Reading a binder surface on NAD(P)H dehydrogenase subunit J

The binder, a small helical protein of 84 residues, covers a mixed surface on its target: a helix bearing a tryptophan, a glutamate and several nonpolar residues, the edge of a strand, and two loops, one of them with a second tryptophan. The target is NAD(P)H dehydrogenase subunit J from Bacillota. All structures here are modelled, and whether a mutation helps or harms binding is a computed prediction that no experiment has checked.

Target sequence: MPGSSIPSTVIDGLKDKFPAIEVSENLTITVPEAELLSFMRELRDNPDYDFNFLTNLTAVDYPDNFTVIYNLVSFKYGYTLMAKVNLGKDEPAVSSLTSLWGSADWQEREVYDLFGIIFTGRHNLTRILLEDGFAGYPLRKDFQWVGGRE
Starting binder, the first parent sequence: DAFERLRRILKEMLSADPSELLEKFRELAEYARENAPENGRISDEEFREIREVFRELIKKFKNEEVVRLIFETVRLVMKFFAFR

Structure prediction before any mutation:
């Protein structure tokens, strides 16, 4: 399944500007955590890219890391882009994208609620569904239900 | 009225077994779509009632699949909010 639908010239230009990104065979772009905000701002603000919609923001709990997955669309050029960032499980944190796309707000709160990944530099990162006092993050692989078995 | 219909859907969800939950979540998403056309969202009170039932379902089933289904439904409900 293709991760992104963009011309090779766009990929080459992004690699020139962000030499630490990795591009998979299915054109999914893995971005170092420290460069995520600047990479995403370039995608939104450069008129040659013009990624004006963040359509999806999700996370996966792998054995050695969390991965946050982003889907972006440029209506101007008909591009779609899948980007990922890998986070260590000790204090998982990544820059918020709420300064770039309003749709990041509730999706970041959902990921926080489920996985406990911190989105930095934003206002009011609170749980969207689970109670404030709920113990833990139920989509983590190591999550255990309190009082669940007997 | 619409609020009575919401409460009926939510009451049925609380008594549903796991095999029935998917259909009840679809019914709730349809309620949200039908009650959003003029102002683009369900009310804060309606969302609060939905959220309280979801919290009860999470406590009842203690099940990853139920949690995923709940958050997919919240994503659908919030999508209608975001169209404002």
């Amino acid at each position: 399944m293709p991760g992104s639908s963009i011309p090779s010239t766009v990929i080459d230009g992004l690699k020139d500007k962000f030499p630490a990104i990795e591009v998979s065979e299915n054109l999914t772009i893995t971005v170092p955590e420290a460069e995520l905000l600047s990479f995403m701002r370039e995608l939104r603000d450069n008129p040659d890219y013009d990624f004006n919609f963040l359509t999806n923001l999700t996370a996966v709990d792998y054995p050695d890391n969390f991965t946050v997955i982003y889907n972006l669309v440029s209506f101007k050029y008909g591009y779609t882009l899948m980007a990922k960032v890998n986070l260590g499980k000790d204090e998982p944190a990544v820059s918020s994208l709420t300064s770039l796309w309003g749709s990041a707000d509730w999706q970041e709160r959902e990921v926080y609620d489920l996985f406990g990944i911190i989105f930095t530099g934003r206002h009011n990162l609170t749980r969207i569904l689970l109670e404030d006092g709920f113990a833990g993050y139920p989509l983590r692989k190591d999550f255990q239900w309190v009082g669940g078995r007997e | 009225d619409a609020f009575e219909r919401l409460r009926r859907i939510l009451k049925e969800m609380l008594s549903a077994d796991p095999s029935e939950l998917l259909e009840k979540f679809r019914e709730l998403a349809e309620y949200a779509r039908e009650n959003a056309p003029e102002n683009g969202r369900i009310s804060d009170e309606e969302f609060r009632e939905i959220r309280e039932v979801f919290r009860e379902l999470i406590k009842k089933f203690k099940n990853e699949e139920v949690v995923r289904l709940i958050f997919e439904t919240v994503r659908l409900v919030m999508k209608f909010f975001a169209f404002r």

The binder uses its third and fourth helices and the loop between them. In the starting model, binder Ile58 and Lys62 meet the target's Trp145, binder Phe54 lies on the target's Leu129, and binder Arg75 reaches the target's Glu110 and Trp106. Each variant below is compared with the parent sequence of that moment, and a variant replaces the parent only when it is predicted to bind better.

1. Binder Ile58 sits on helix 3, facing a loop of the target. What does Ile58→Ala do?
Result: The mutation is predicted to be strongly deleterious, and the parent sequence stays. Ile58 rests against the target's Leu130 and Trp145. With Ala58 the model finds no arrangement it can trust, so there are no new contacts to read. Alanine is much smaller, and the likely cost is lost nonpolar contact.

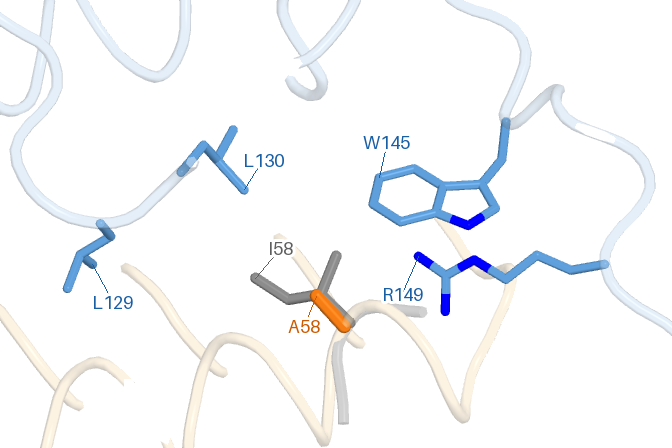
Close-up of Ile58→Ala with the target's Leu129, Leu130, Trp145 and Arg149; the old side chain is gray, the new one orange and the target's residues blue. Here and below, any dashes link polar atoms that lie close in one sampled model; the text follows the consensus of the predictions, so the two can differ.

2. Binder Arg75 is on helix 4. What follows from Arg75→Lys?
Result: The variant outperforms the parent in silico and becomes the new parent sequence. Arg75 has a salt bridge with the target's Glu110, hydrogen bonds to Asn56, Gln107 and the backbone of Leu57, and contact with Trp106. Lys75 keeps the salt bridge, the Leu57 bond and the Trp106 contact, but drops the bonds to Asn56 and Gln107. Elsewhere, binder Val67 gains the target's Leu114, and binder Phe71 trades Leu129 for Phe115. Lysine keeps the positive charge Glu110 favors, which may be the part that matters most.

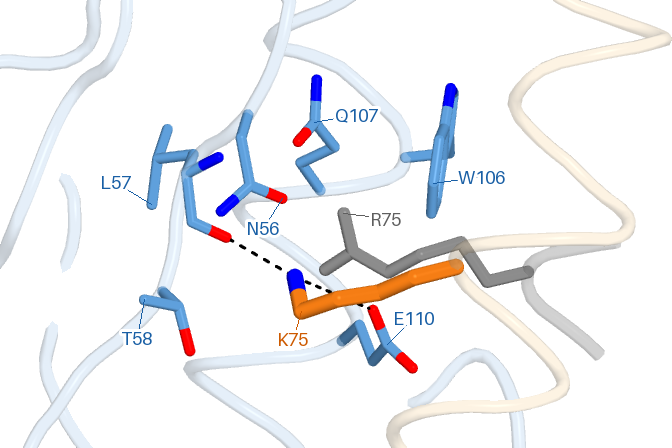
Close-up of Arg75→Lys with the target's Asn56, Leu57, Thr58, Trp106, Gln107 and Glu110.

3. Binder Arg51 lies near the start of the helix 3 contact. How does Arg51→Tyr fare?
Result: Computed binding goes down, so the parent sequence is kept. Arg51 hydrogen-bonds to the backbone of the target's Ile128 and lies on Leu129. Tyr51 touches both residues but makes no such bond, and binder Arg55 loses its own bond to the backbone of Leu129. The added aromatic contact probably does not repay two lost hydrogen bonds.

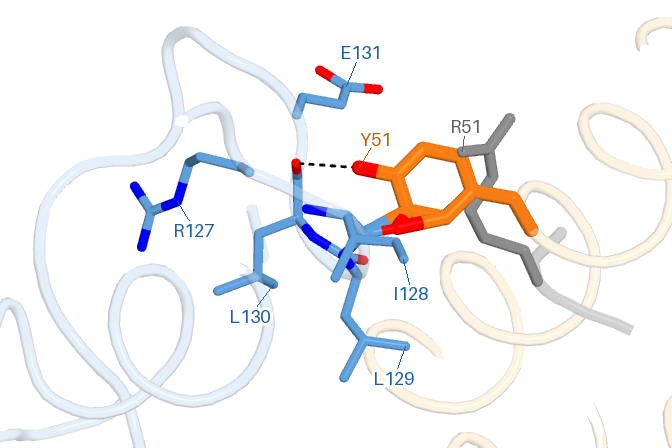
Close-up of Arg51→Tyr with the target's Arg127, Ile128, Leu129, Leu130 and Glu131.

4. Three mutations arrive together: Asn63→Tyr in the loop, and Phe71→Tyr and Val74→Leu on helix 4. What is their joint effect?
Result: The variant underperforms in silico and is set aside. Phe71 nestles among the target's Thr58, Glu110, Val111, Leu114, Phe115 and Leu139; Tyr71 keeps only Glu110 and Leu114 of these, adding Leu129 and a hydrogen bond to Asp113. Leu74 merely grazes Glu110, where Val74 had fuller contact, and residue 63 only skims Trp145 in either form. Tyrosine's polar hydroxyl may suit this largely nonpolar pocket poorly, but the three changes cannot be separated.

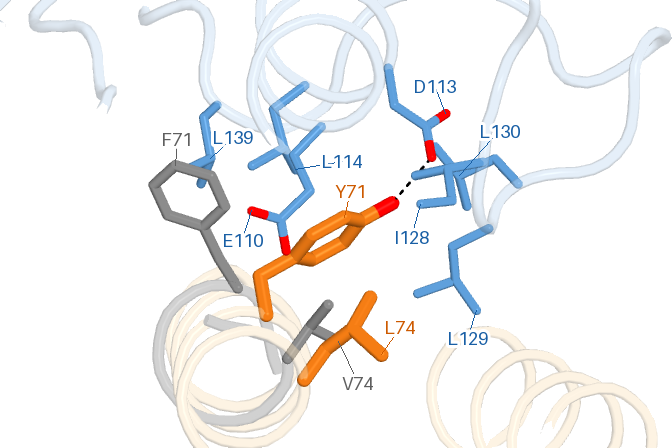
Close-up of Phe71→Tyr and Val74→Leu with the target's Glu110, Asp113, Leu114, Ile128, Leu129, Leu130 and Leu139.

5. What happens when Arg51→Trp and Phe61→Gln on helix 3 are joined by Glu64→Met on helix 4?
Result: The combination is predicted to be strongly deleterious; the parent sequence remains. In the parent, Arg51 bonds to the backbone of the target's Ile128 and touches Leu129, while Phe61 and Glu64 make only glancing contacts, with Arg149 and with Leu139 and Trp145. The variant yields no dependable model, so its contacts cannot explain the drop or say which mutation causes it.

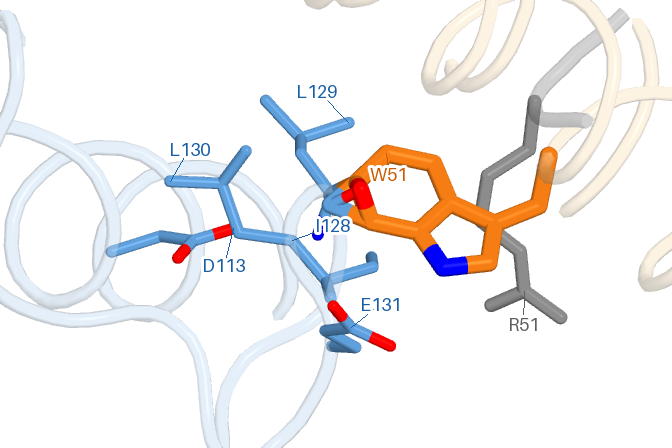
Close-up of Arg51→Trp with the target's Asp113, Ile128, Leu129, Leu130 and Glu131.

6. Binder Ile58 and Lys62 both meet the target's Trp145. What do Ile58→Trp and Lys62→Arg do as a pair?
Result: Computed binding falls sharply, and the pair is not carried forward. Ile58 lies on the target's Leu130 and Trp145; Lys62 covers Trp145 and Gly148, and its backbone hydrogen-bonds to Trp145. Again no reliable complex emerges. Tryptophan is far bulkier than isoleucine and may not fit here, though the arginine could share the blame.

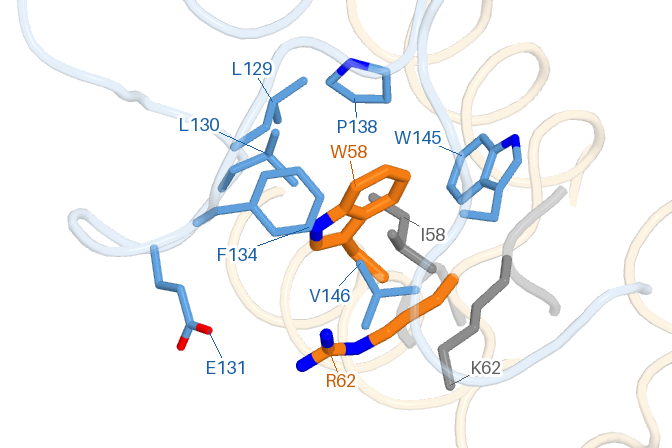
Close-up of Ile58→Trp and Lys62→Arg with the target's Leu129, Leu130, Glu131, Phe134, Pro138, Trp145 and Val146.

7. What does Lys62→Met do on its own?
Result: This single mutation is predicted to be strongly deleterious, leaving the parent sequence unchanged. Met62 still touches the target's Trp145 and picks up Val146, but the hydrogen bond from residue 62's backbone to Trp145 is gone, as is the Gly148 contact. Binder Ile58 also loses Trp145, and binder Val67 loses Leu114. The wider losses suggest that residue 62 helps seat its neighbors.

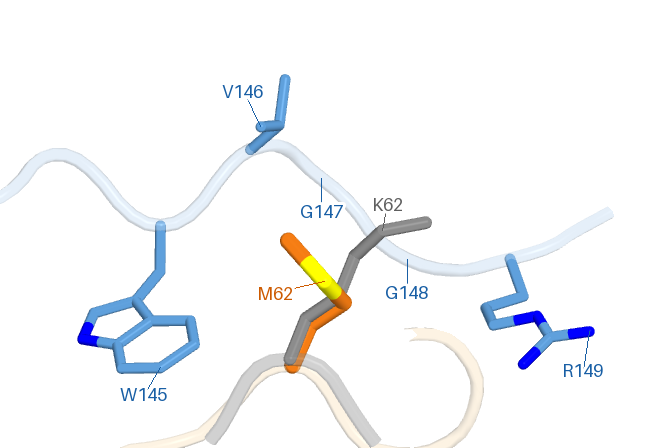
Close-up of Lys62→Met with the target's Trp145, Val146, Gly147, Gly148 and Arg149.

8. Consider Glu27→Gln on helix 2, Asn63→Ser in the loop and Arg84→Gln at the end of the chain. How does this trio score against the parent?
Result: It is predicted to be beneficial, and all three mutations enter the parent sequence. Residues 27 and 84 have no steady contact with the target before or after. Asn63 brushes the target's Trp145 and Arg149, while Ser63 brushes only Trp145. These contacts do not explain the gain, and no single mutation can be credited.

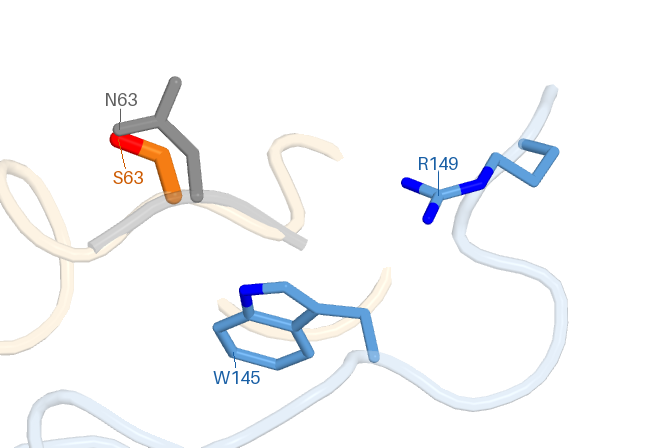
Close-up of Asn63→Ser with the target's Trp145 and Arg149.

9. What is the effect of Arg51→Lys, Lys62→Asn and Ser63→Val together?
Result: The variant underperforms the parent by a wide margin in silico and is dropped. In the parent, Lys62 covers the target's Trp145, with one hydrogen bond from its backbone to that residue and one from its side chain to the backbone of Val146. No trustworthy model forms for the variant. Asparagine is shorter than lysine and uncharged, so it may fail to replace these contacts, but the other two mutations remain possible causes.

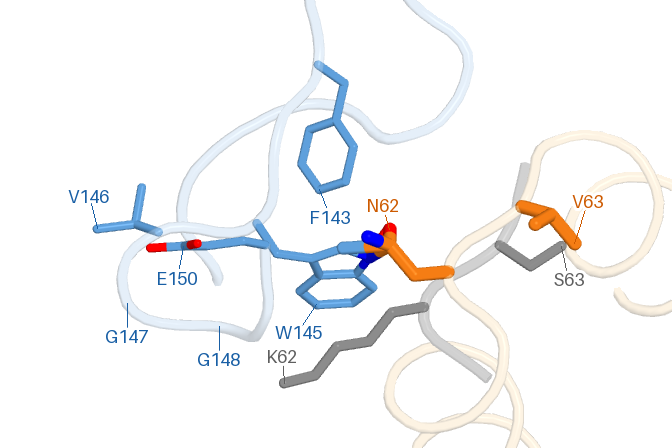
Close-up of Lys62→Asn and Ser63→Val with the target's Phe143, Trp145, Val146, Gly147, Gly148 and Glu150.

10. On helix 4, what do Glu64→Arg and Lys79→His do together?
Result: The pair is predicted to be neutral, and the parent sequence stands. Glu64 forms a salt bridge with the target's Lys141. Arg64 has the same charge as that lysine, so the salt bridge is lost, but it lies against both Leu139 and Lys141. That extra contact may offset the lost attraction. Residue 79 has no steady target contact in either form.

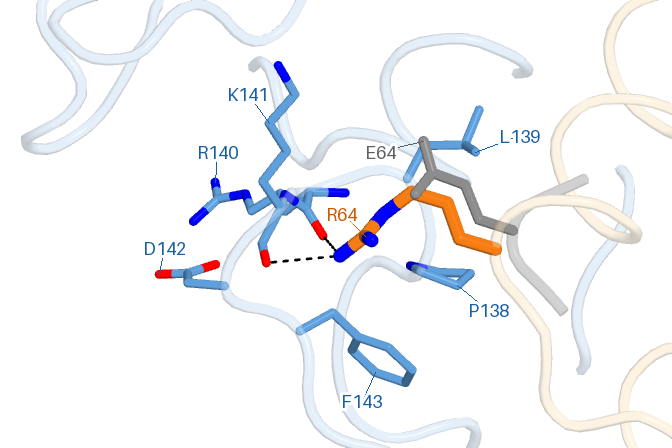
Close-up of Glu64→Arg with the target's Pro138, Leu139, Arg140, Lys141, Asp142 and Phe143.

11. How do Arg51→Leu, Phe71→Trp and Phe83→Val perform as a set?
Result: Computed binding stays about level, so nothing is carried forward. Leu51 only grazes the target's Ile128 and Leu129, without the old backbone bond, and Val83 loses contact with the target's Phe53. Against that, Trp71 keeps most of Phe71's nonpolar neighbors and adds a hydrogen bond to Glu110, and binder Arg55 gains one to the backbone of Ile128. Gains and losses plausibly cancel.

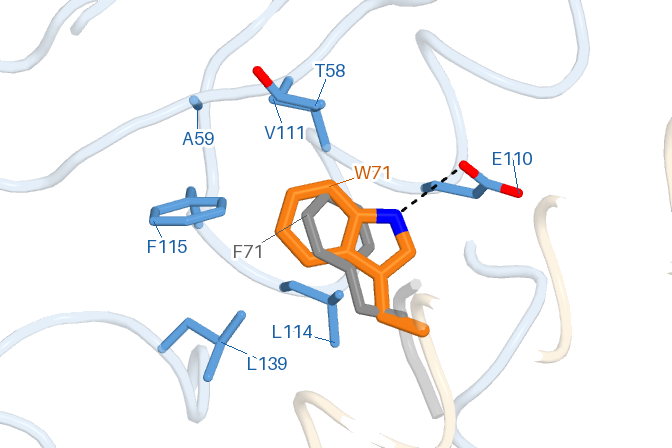
Close-up of Phe71→Trp with the target's Thr58, Ala59, Glu110, Val111, Leu114, Phe115 and Leu139.

12. What comes of Val53→Leu on helix 3 with Glu64→Arg and Val74→His on helix 4?
Result: The variant outperforms the parent in silico, and all three mutations are adopted. Val74 touches only the target's Glu110; His74 hydrogen-bonds to it and also lies on Ile128 and Leu129. Arg64 rests on Lys141 in place of the old salt bridge, and residue 53 has no steady contact in either form. Histidine's polar ring suits an acidic neighbor, which may contribute, but the gain belongs to the set.

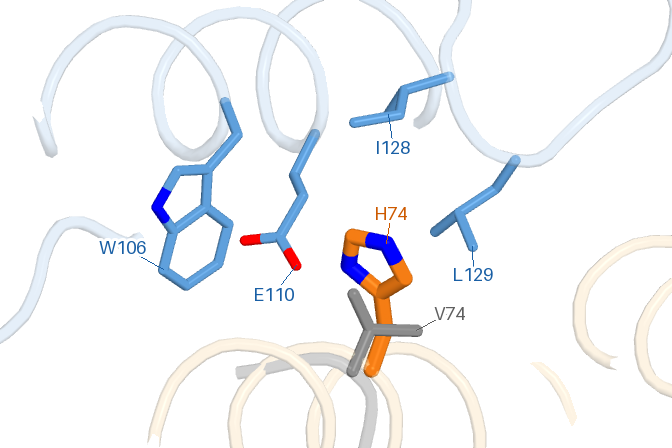
Close-up of Val74→His with the target's Trp106, Glu110, Ile128 and Leu129.

13. Does reversing a charge on helix 4, with Arg68→Glu, matter?
Result: The mutation is predicted to be neutral, and the parent sequence is retained. Arg68 just skims the target's Leu139, while Glu68 lies more fully against it. Leu139 is uncharged, so the sign of the charge facing it probably counts for little.

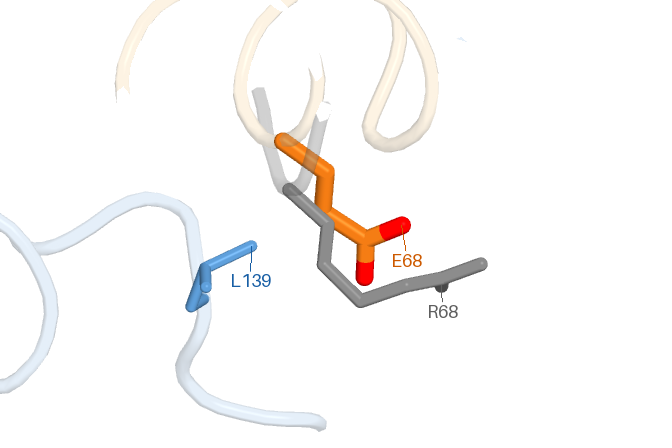
Close-up of Arg68→Glu with the target's Leu139.

14. Pro37→Gly and Ala82→Ser both fall in loops away from the target. What do they do?
Result: The pair is predicted to be beneficial and joins the parent sequence. Neither position has a steady target contact before or after, and the one recorded change is a loss: binder Arg51 no longer hydrogen-bonds to the backbone of the target's Ile128. The contacts therefore leave the improvement unexplained.

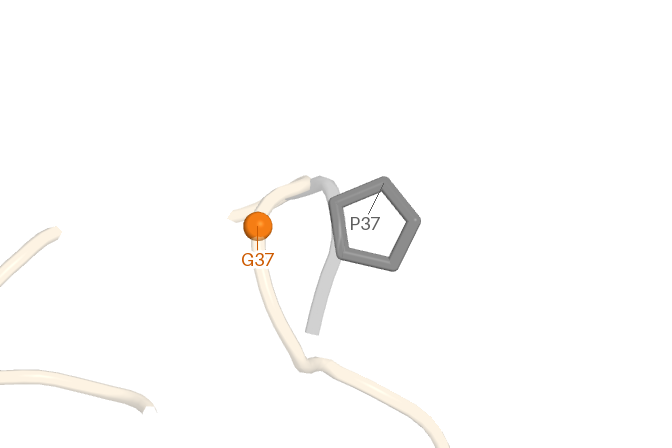
Close-up of Pro37→Gly, with no target residue close enough to be drawn.

15. What happens with Glu56→Gln and Ile58→Val on helix 3 plus Phe71→Ala on helix 4?
Result: This set is predicted to be neutral and is not adopted. Val58 keeps both of Ile58's partners, the target's Leu130 and Trp145. Ala71 only grazes Glu110, Leu114 and Leu129, losing Phe115 and Leu139, while binder Arg64 gains a hydrogen bond to the backbone of Arg140. Valine is nonpolar, branched and only slightly smaller than isoleucine, which may be why it is tolerated.

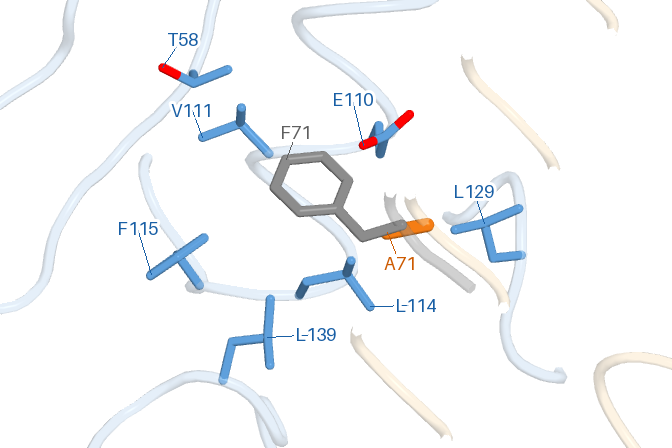
Close-up of Phe71→Ala with the target's Thr58, Glu110, Val111, Leu114, Phe115, Leu129 and Leu139.

16. Phe71→Ala appears again, now with Lys79→His and Phe80→Asn. How does this version compare?
Result: Computed binding goes down, and the parent sequence is kept. Ala71 again makes only glancing contacts. His79 keeps the target's Trp106 and the bond to the backbone of Thr55 but loses the one to Asn56, and binder His74 gives up its hydrogen bond to Glu110. Residue 80 has no steady target contact. Lost polar contacts may contribute, but the mutations are not isolated.

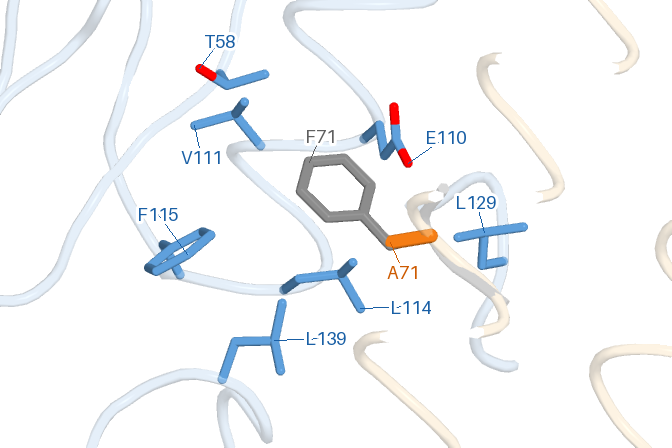
Close-up of Phe71→Ala with the target's Thr58, Glu110, Val111, Leu114, Phe115, Leu129 and Leu139.

17. What do Ile58→Thr, Lys75→Arg and Met78→Gln do together?
Result: The variant underperforms in silico and is rejected. Arg75 regains hydrogen bonds to the target's Asn56 and Gln107, and Gln78 still touches Trp106. Thr58, however, loses Trp145 while bonding to the backbone of Leu129, and Lys62's backbone bond to Trp145 disappears. Binder Arg51 and Arg55 also come near the target's Arg109, where like charges should repel. That may outweigh the gains at residue 75.

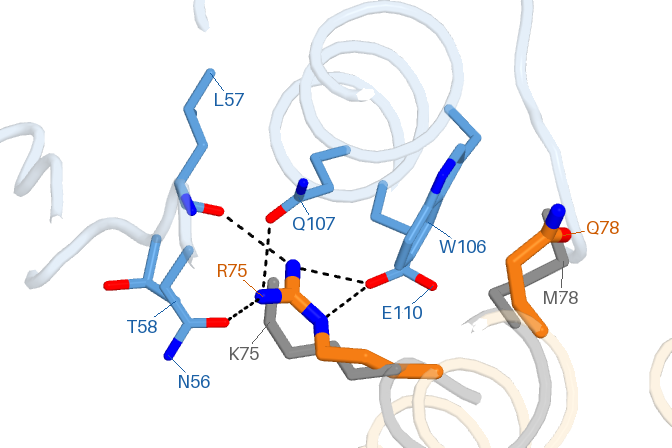
Close-up of Lys75→Arg and Met78→Gln with the target's Asn56, Leu57, Thr58, Trp106, Gln107 and Glu110.

18. Can Lys59→Arg, on helix 3, change the balance?
Result: It is predicted to be neutral, so the parent sequence does not change. Lys59 has no steady target contact, whereas Arg59 forms a salt bridge with the target's Glu131, and binder Arg55 gains a hydrogen bond to the backbone of Ile128. Salt bridges at a protein's surface often add little, because water already satisfies both charges, and that may be the case here.

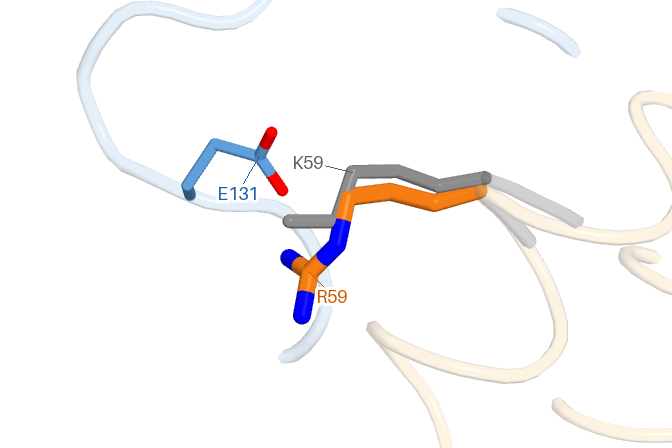
Close-up of Lys59→Arg with the target's Glu131.

19. What is the result of Arg51→Met, Lys62→Phe and Ser63→Asp?
Result: The trio is predicted to be strongly deleterious and is discarded. Met51 keeps Arg51's contact with the target's Ile128, and residue 63 still only brushes Trp145. Phe62 gains Leu130 and Phe134 and keeps Trp145, but the backbone hydrogen bond to Trp145 and the Gly148 contact vanish, and binder Ile58 loses Trp145. A bulky aromatic ring may crowd Ile58 away, though the mutations were not tested apart.

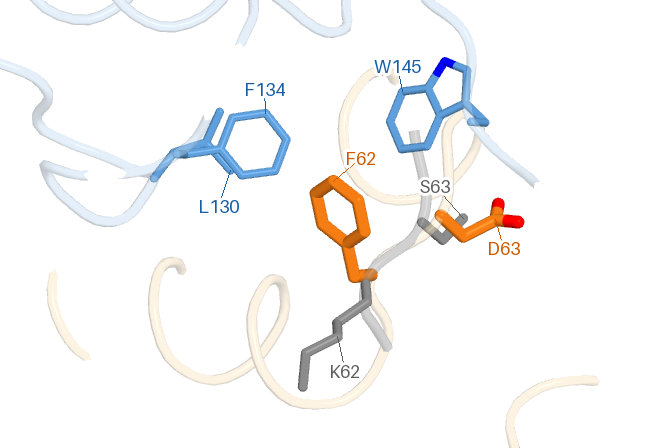
Close-up of Lys62→Phe and Ser63→Asp with the target's Leu130, Phe134 and Trp145, the old binder laid onto the new pose.

The best design overall is the parent sequence left by the Pro37→Gly and Ala82→Ser variant. It is predicted to bind far better than the starting binder, and it carries Glu27→Gln, Pro37→Gly, Val53→Leu, Asn63→Ser, Glu64→Arg, Val74→His, Arg75→Lys, Ala82→Ser and Arg84→Gln.

Best design: DAFERLRRILKEMLSADPSELLEKFRQLAEYARENAGENGRISDEEFREIRELFRELIKKFKSREVVRLIFETHKLVMKFFSFQ

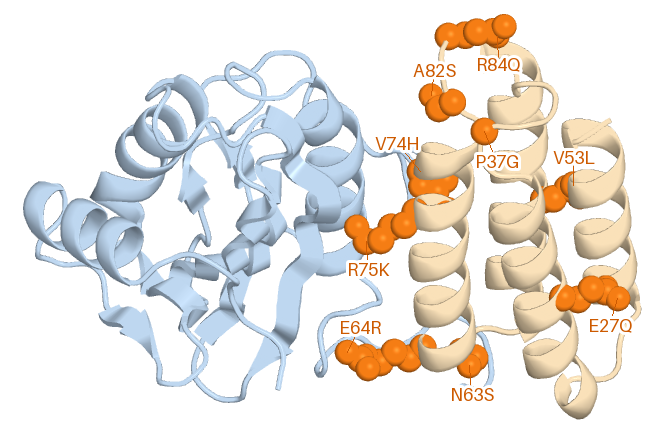
The whole final complex, with the target in pale blue, the binder in pale orange and the side chains that differ from the start as orange spheres.

What this target wants from a binder

The predictions favor a medium-sized, branched nonpolar side chain at binder position 58, against the target's Leu130 and Trp145. Isoleucine serves well, and valine is tolerated in a neutral set. Alanine alone is strongly unfavorable, and the sets containing tryptophan or threonine also lose. Lysine is the choice at position 62: methionine alone is costly, and every set that replaces this lysine with arginine, asparagine or phenylalanine falls far behind.

Facing the target's Glu110 and Trp106, position 75 wants a positive charge, with lysine predicted to be better than arginine. Histidine at 74 offers Glu110 a polar partner and belongs to a winning set, as does arginine at 64, though neither is proven alone. Lysine at 79 reaches Thr55, Asn56 and Trp106 in the best design; histidine there appears in one neutral set and one losing set.

Some positions call for caution. At 51, tyrosine alone is unfavorable and most sets that replace arginine lose, yet a set with leucine is neutral. At 71, phenylalanine fills a nonpolar pocket, but sets with tryptophan or alanine can break even, so its importance is unsettled. Phe54, on the target's Leu129, was never varied. Charge changes at 59 and 68 are predicted to matter little.

Above all, the predictions advise against disturbing the contacts around the target's Trp145. They also show sets of mutations largely or wholly away from the interface improving the computed result for reasons the contacts do not reveal, so such positions deserve testing, one at a time where possible.